Designing an antibody Fv against a Phytoplasma DNA methyltransferase

This site asks a binder to cover greasy side chains while accommodating the polar and charged ones around them. It is a mostly helical surface, with an adjoining loop, where isoleucine, leucine and tyrosine lie among lysines, glutamines and histidines. The target is a site-specific, adenine-specific DNA methyltransferase from Phytoplasma, possibly just one domain of it. All structures and binding effects here are computed predictions, with no experimental measurements behind them.

Target sequence: MWRQSFQNPDHFVHKVQKIENYLYQHQEQTQQKQAFKHLLNQYNQNSRKSKKLTRSAIFYVLNKYAFRGITRYDRHNNLKATFGYKPKKNAHH

Starting Fv: VH: QVHLQQSGAELLRPGTSVKMSCKASGYTFTDYYIGWTKQRPGHGLEWIGDIFELIGSINYNEKFKGKATLTADKSSSTAYMQFSSLTSEDSAIYYCARTMDKKVKFVIFAYWGQGTSVTVSS VL: DIILTQDELSNPVTSGESVSISCRSSKSVLNSRGNNLLNWFLQRPGQSPQLLIYLASNRASGVSDRFSGSGSGTDFTLEISRVKAEDVGVYYCQQIYNVLHTFGGGTKLEIK

A model of the two together, with the target as the first chain:
């Protein structure tokens, strides 16, 4: 995942920013939490159908907005994360 | 060179359905929202909903849930809107639009199609 | 729902004058990060809406600096300096605070 994003950094940053639009269309934290869960489901459900760059961008957004930056995989290789309702101060990564 | 080309005018009878199209060019189709807006004379502009293929998101104005169906075909870079159970109140111009290029974290529609005129005869 | 109210202009405007168009929101559209989630559009006769101002005060690409937006929270103003014939049309404000986007009723600009 990271090797492709290093080779095409502008495309990766572009997709991250567009996925962030999805979260920021909601100004209320409860709705942002629901939008985060949708992204998590998208990451887990169709990993083989998604382009690797898109899936890496979704993961980056999930990790950036996860509570305390914590993401983990369960025994079925599904990503688990909880929405952190206070965005990290350095949101440019 | 972002361009949105909408399908032609429709003259329809009440109780039928219509499916209109919005063909996008000049950008990566999946990476931007396509939104739909209704304009009736004397009623201004009403947002119907939007679709964002990159993460499989579809949003509807509650007023249009069950009435409008938004779909997209990324292989043809085309968004669709279908209206069911047409009435004279559905007579309007319908616009599709794409979100802006700038690095803003908000859904802001900057590129608009030419509109599709729908007339439902009584 | 967030309701946007736009006043009518009392008189047609003389070419070359300045005009102010108001938009009032029933609820604040200022988010916790300090963004005013209010846009302005112009629809010229027979044309599609054109984005003029986004997030209260930012001009969209290709929009003349004769257009400026101001305001915060519930009260917003679009200023048009040196009004030209090409500015004739209906001006709509739009809020995007949440998923549900709503427009004001529009303000018609006419030139005498």
């Amino acid at each position: 995942m990271w090797r492709q994003s290093f080779q095409n950094p502008d495309h990766f940053v572009h997709k991250v920013q567009k996925i962030e639009n999805y979260l920021y269309q909601h100004q209320e934290q409860t709705q942002q939490k629901q939008a985060f869960k949708h992204l998590l489901n998208q990451y887990n459900q169709n990993s083989r159908k998604s382009k690797k760059l898109t899936r890496s961008a979704i993961f980056y957004v999930l990790n950036k907005y996860a509570f305390r930056g914590i993401t983990r995989y369960d025994r079925h290789n599904n990503l688990k994360a909880t929405f952190g309702y206070k965005p990290k101060k350095n949101a440019h990564h | 060179q972002v361009h949105l080309q909408q399908s032609g005018a429709e003259l329809l009878r009440p109780g039928t359905s219509v499916k209109m199209s919005c063909k996008a060019s000049g950008y990566t189709f999946t990476d931007y929202y396509i939104g739909w807006t209704k304009q009736r004379p004397g009623h201004g502009l009403e947002w119907i909903g939007d679709i964002f293929e990159l993460i499989g998101s579809i949003n509807y104005n509650e007023k249009f849930k069950g009435k409008a169906t938004l779909t997209a075909d990324k292989s043809s870079s085309t968004a669709y809107m279908q209206f069911s159970s047409l009435t004279s109140e559905d007579s309007a111009i319908y616009y599709c639009a794409r979100t802006m290029d700038k690095k803003v974290k908000f859904v802001i529609f900057a590129y608009w199609g030419q509109g599709t005129s729908v007339t439902v005869s009584s | 729902d967030i309701i946007l109210t736009q006043d009518e202009l009392s008189n047609p405007v003389t070419s070359g004058e300045s005009v102010s168009i108001s938009c009032r929101s029933s609820k604040s559209v200022l988010n916790s990060r300090g963004n005013n989630l209010l846009n302005w559009f112009l629809q010229r006769p027979g044309q599609s809406p054109q984005l003029l101002i986004y997030l209260a005060s930012n001009r969209a690409s290709g929009v003349s600096d004769r257009f400026s937006g101001s305001g915060s929270g519930t009260d917003f103003t679009l200023e048009i300096s040196r009004v030209k014939a090409e500015d004739v049309g209906v001006y709509y404000c739009q809020q995007i605070y949440n998923v549900l986007h709503t427009f004001g009723g529009g303000t018609k600009l006419e030139i005498k």

Numbering runs sequentially along each chain, without an antibody numbering scheme. Binder residues are marked VH or VL. Each mutant is made from the parent, meaning the best design so far, and compared with it.

The first mutant, VH S57A, edits a CDR-H2 serine that packs against target Tyr22. Once the edit is made, the predicted interaction is about the same as in the parent, which is retained. Alanine still rests on Tyr22, suggesting that the serine hydroxyl contributes little.

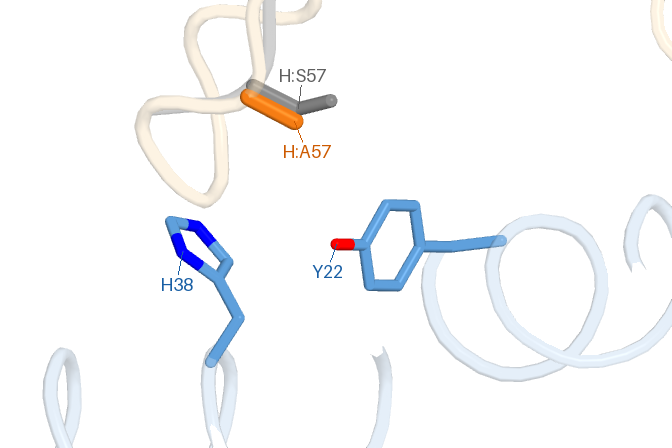
VH S57A beside target Tyr22 and His38, with the old side chain in gray, the new one in orange and target residues in blue. The close-ups each come from a single predicted structure, whose polar contacts are dashed; the text goes by what most predictions agree on, which may be fewer bonds.

VH L54Q changes a CDR-H2 leucine that lies against target Ile19 and Thr54. With this edit, the Fv is predicted to bind far less strongly, and the parent stays. The mutant has no reliable pose, so its contacts cannot be read. A likely cause is that a polar amide is a poor partner for the hydrocarbon of Ile19.

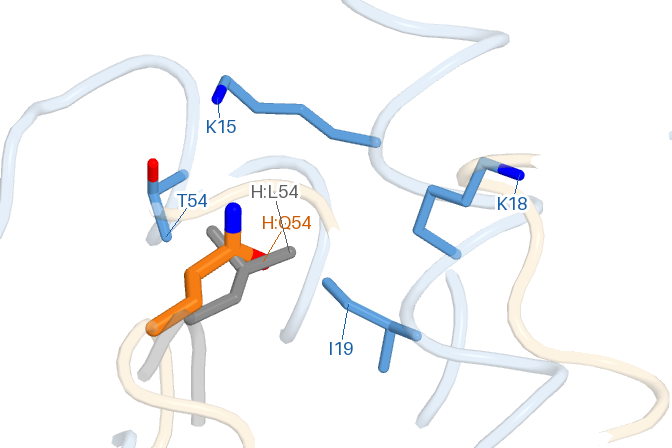
VH L54Q laid onto the parent's pose, with target Lys15, Lys18, Ile19 and Thr54.

VH V104N replaces a CDR-H3 valine that only grazes target Asn21. The edit seems inconsequential for predicted binding and is not kept. Asparagine finds no lasting partner, and neighboring VH Lys103 leaves target Gln17. The valine probably offers little to lose, and the short amide adds nothing in its place.

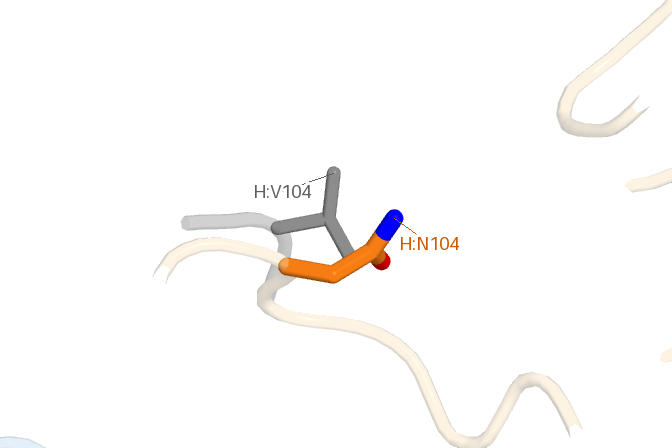
VH V104N with the parent laid onto the mutant's pose, where no target residue is near enough to draw.

VH L54S returns to the leucine on target Ile19 and Thr54. Predicted binding under this edit is severely impaired, so the leucine remains. Again no trustworthy pose emerges. Since both a small and a longer polar residue fare badly, the position appears to need nonpolar bulk.

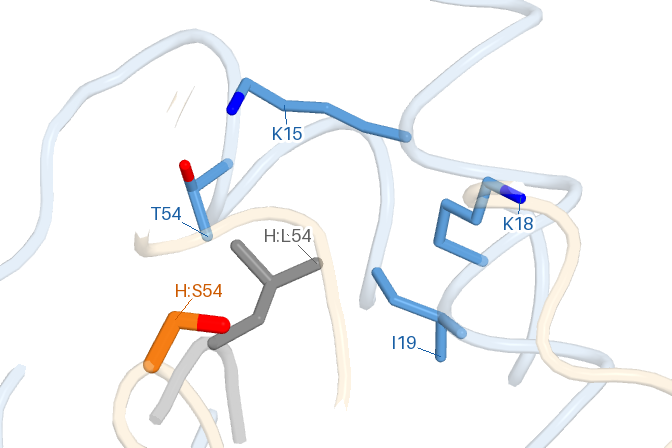
VH L54S laid onto the parent's pose, with target Lys15, Lys18, Ile19 and Thr54.

VL Y97D edits a CDR-L3 tyrosine that packs on target Gln27 and makes a backbone hydrogen bond with it. Once it is made, the modelled interaction is roughly preserved, and the parent is unchanged. Aspartate holds no steady contact. Other contacts rearrange: VL Ser32 now hydrogen-bonds to target Gln27 and VH Leu54 reaches target Lys15, while VH Phe52 leaves target Lys18. The gains may offset the losses.

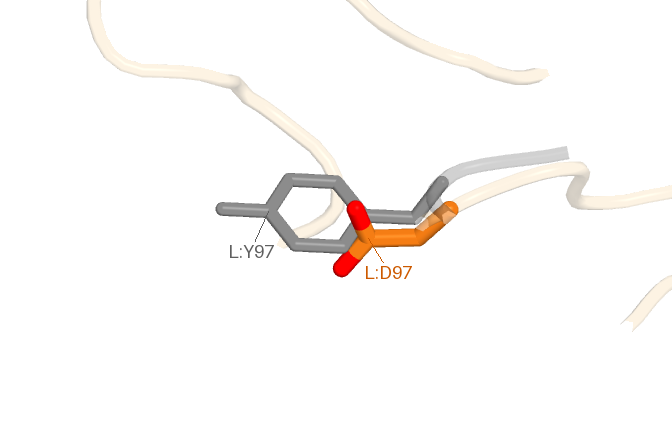
VL Y97D with the parent laid onto the mutant's pose, where no target residue lies within drawing range.

VL Y97R puts a positive charge in place of the same tyrosine on target Gln27. This Fv is expected to bind about as strongly as the parent and does not replace it. Arginine still packs on Gln27 and forms a salt bridge with target Glu28, but the backbone hydrogen bond is gone. The new ion pair may be worth little because water competes for both charges.

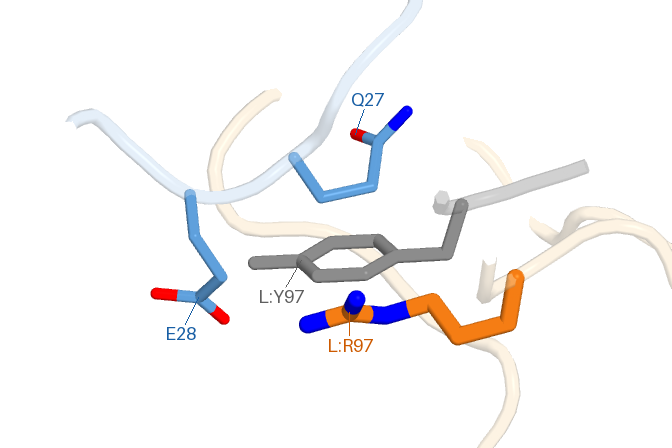
VL Y97R with target Gln27 and Glu28.

VL V99L enlarges a CDR-L3 valine that touches target Gln25 and His26. The edit appears to make little difference to computed binding and is set aside. Leucine keeps only His26, and elsewhere VH Asp31 gains a hydrogen bond to target His14. Extra hydrocarbon apparently has little to gain against this polar stretch.

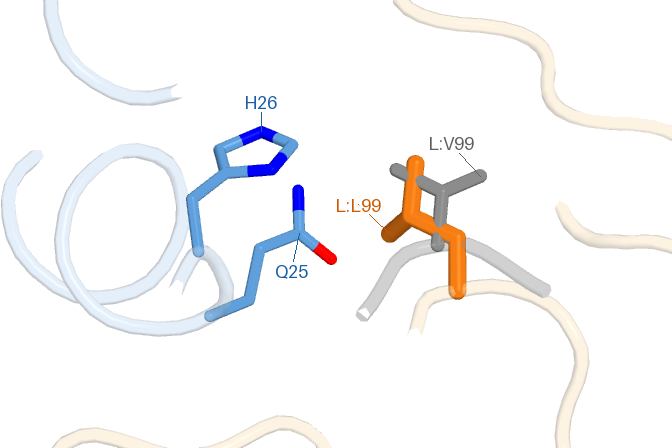
VL V99L with target Gln25 and His26.

VH D31N neutralizes a CDR-H1 aspartate that packs on target His14 and forms a salt bridge with target Lys15. Binding under this edit is predicted to be impaired, and the aspartate stays. Asparagine hydrogen-bonds to Lys15 but no longer packs on His14. Because the side chains are so alike in shape, the missing charge is the likeliest explanation.

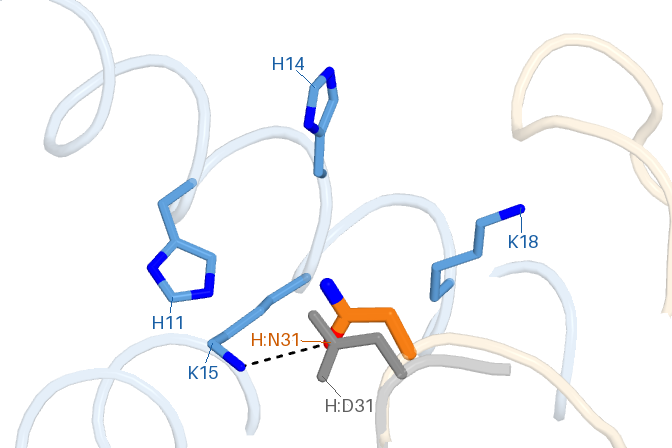
VH D31N among target His11, His14, Lys15 and Lys18.

VH I55S changes a CDR-H2 isoleucine that nestles among target Ile19, Tyr22, Leu39 and Ile58, with a backbone hydrogen bond to target His38. Once serine is in place, the predicted interaction is badly undermined, and the mutant is dropped. It cannot be placed on the target with confidence. Isoleucine probably anchors the loop in this hydrophobic cluster, which a small polar side chain would leave unfilled.

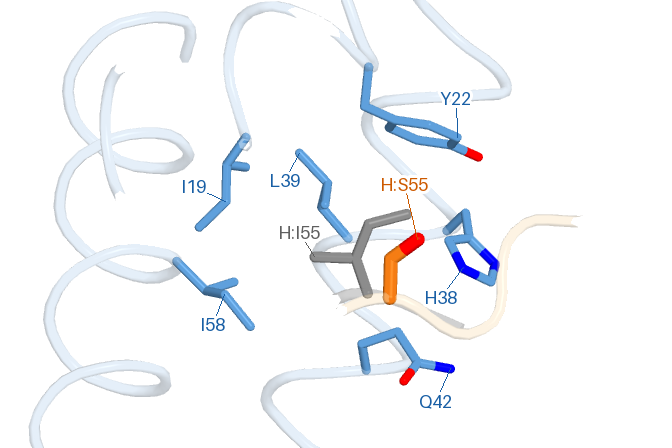
VH I55S laid onto the parent's pose, with target Ile19, Tyr22, His38, Leu39, Gln42 and Ile58.

VH D31S substitutes serine for the aspartate that meets target His14 and Lys15. So edited, the Fv is predicted to bind less strongly, and the parent stands. Serine only brushes target His14, Lys15 and Lys18. VH Tyr32 gains a hydrogen bond to His14, while VH Tyr33 loses its bond to target Gln25. Both neutral replacements fall short, supporting the inference that an acid suits these lysines.

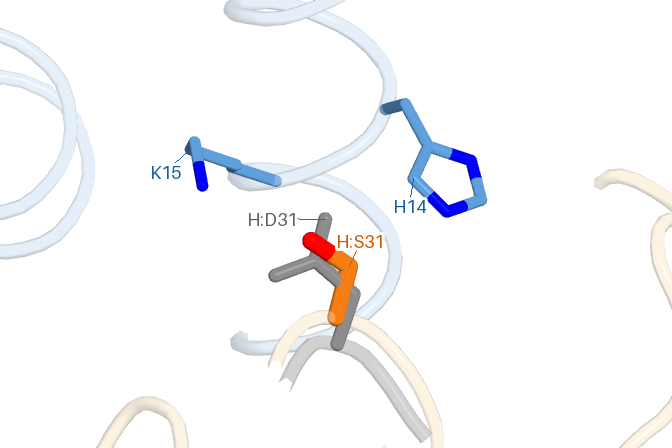
VH D31S with target His14 and Lys15.

VL Y97A removes the aromatic ring that lies on target Gln27. This seems to leave predicted binding much as it is, and the edit is not adopted. Alanine has no stable contact, and VL Asn31 and VL Leu37 also lose interactions with Gln27. VH Leu54 and VH Lys105 pick up target Lys15 and Asn21, respectively. The ring appears dispensable.

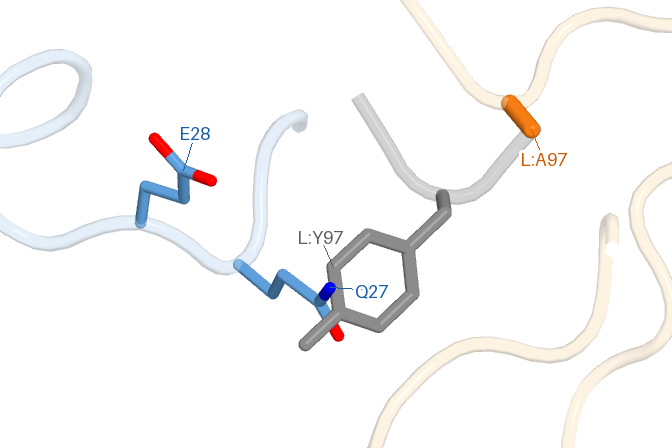
VL Y97A with target Gln27 and Glu28.

VL Y97L gives the position on target Gln27 an aliphatic side chain. Modelled binding under this edit is essentially preserved, and the parent again stays. Leucine makes only a glancing contact with target His26, and the interface rearranges much as it does with aspartate. Acidic, basic, small and greasy replacements all perform alike, so this side chain probably carries little of the interface.

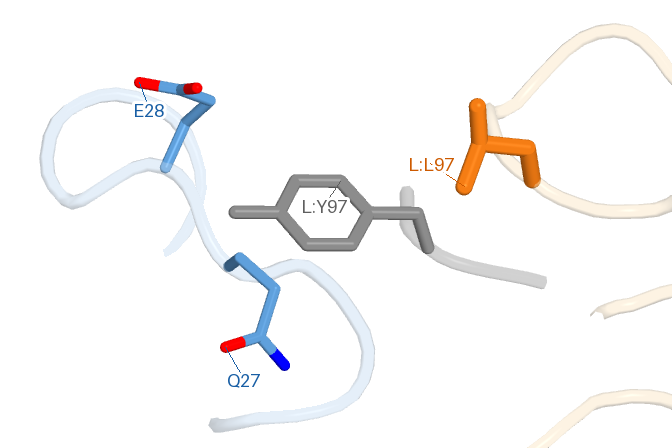
VL Y97L with target Gln27 and Glu28.

VH S57V places a branched side chain where serine packs on target Tyr22. Once this edit is made, the predicted interaction is strengthened, and the mutant becomes the parent. Valine stays on Tyr22. Elsewhere, VH Tyr33 packs on target Gln25 and VL Asn98 hydrogen-bonds to target Glu28, while VH Lys103 leaves target Gln17. Since alanine makes no difference, the gain plausibly comes from covering more of the ring rather than from removing the hydroxyl.

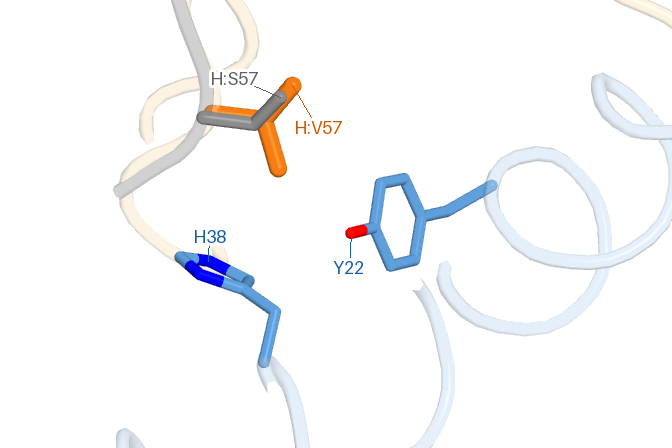
VH S57V with target Tyr22 and His38.

VH V104L lengthens the CDR-H3 valine, which in the new parent merely skims target Asn21, His92 and His93. With it, the Fv is predicted to bind more strongly, and this mutant takes over as the parent, carrying VH S57V along. The pose shifts. Leucine packs on target Lys18 and makes a backbone hydrogen bond with target Gln25. VH Asp31 leaves target His14 and switches its salt bridge from target Lys15 to Lys18. VH Leu54 also packs on Lys18, and VH Gly56 gains a backbone hydrogen bond with target His38. Leucine may suit the hydrocarbon stem of the lysine better than short valine or polar asparagine, though the benefit cannot be separated from the wider movement.

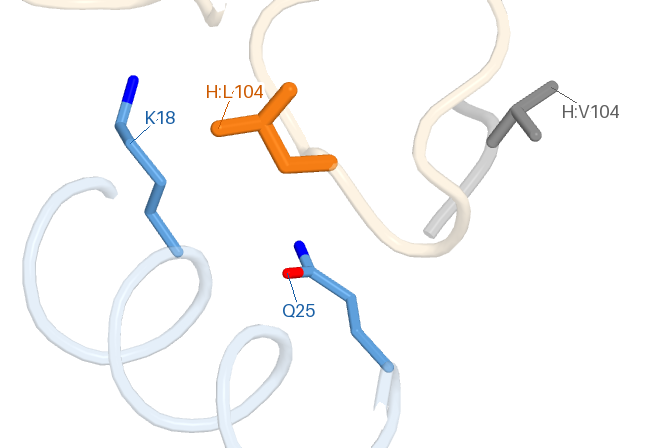
VH V104L with target Lys18 and Gln25, the parent laid onto the mutant's pose.

VH K105P replaces a CDR-H3 lysine that now makes only light contact with target Asn21 and Gln25. The edit appears unfavorable to predicted binding and is discarded. Proline packs on target Asn21 and Tyr24, but the pose shifts again. VH Asp31 returns from target Lys18 to His14 and Lys15, VH Phe52 leaves Lys18, and VH Tyr33 stops packing on Gln25. Proline's constrained backbone may reshape the loop at a cost that exceeds its local gain.

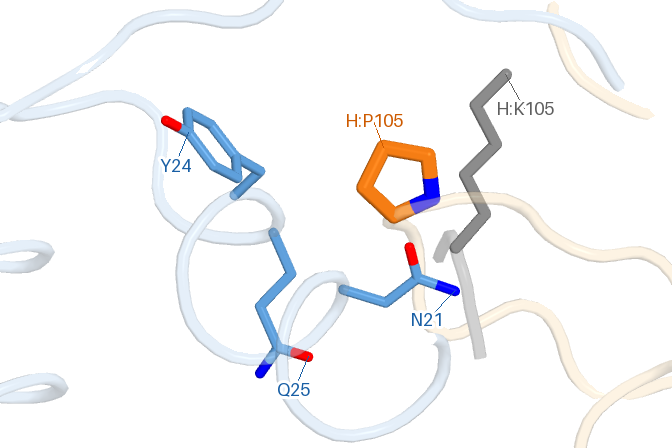
VH K105P with target Asn21, Tyr24 and Gln25.

The best design overall is VH S57V/V104L, with VL unchanged. It is predicted to bind far better than the starting Fv, although confidence in its modelled interface is only moderate.

Final Fv: VH: QVHLQQSGAELLRPGTSVKMSCKASGYTFTDYYIGWTKQRPGHGLEWIGDIFELIGVINYNEKFKGKATLTADKSSSTAYMQFSSLTSEDSAIYYCARTMDKKLKFVIFAYWGQGTSVTVSS VL: DIILTQDELSNPVTSGESVSISCRSSKSVLNSRGNNLLNWFLQRPGQSPQLLIYLASNRASGVSDRFSGSGSGTDFTLEISRVKAEDVGVYYCQQIYNVLHTFGGGTKLEIK

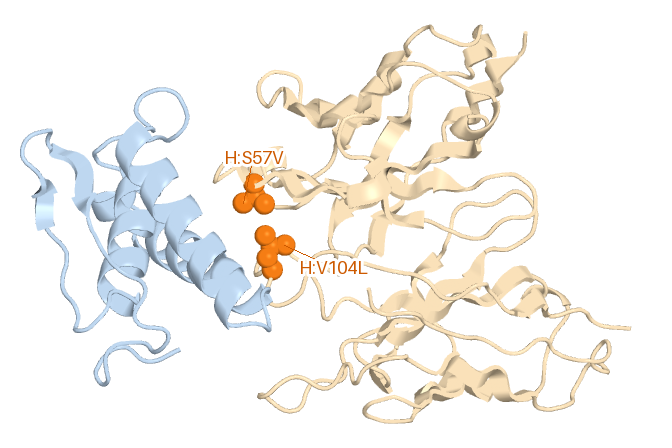
The whole final complex, with the target in pale blue, the Fv in pale orange and the edited side chains as orange spheres.

Against this target, the predictions favor a hydrophobic CDR-H2. VH Ile55 fills the cluster of target Ile19, Tyr22, Leu39 and Ile58, VH Leu54 lies on target Lys18 and Thr54, and valine at VH 57 covers target Tyr22 and His38. They also favor surrounding target Lys18 with both kinds of chemistry a lysine can use: an acid at VH 31 for its charge, and leucine at VH 104, alongside VH Phe52, for its stem. VL 97 tolerates every replacement tried, and leucine at VL 99 offers no advantage. The edits to avoid, on these predictions, are polar residues at VH 54 or VH 55 above all, followed by loss of the charge at VH 31 and proline at VH 105.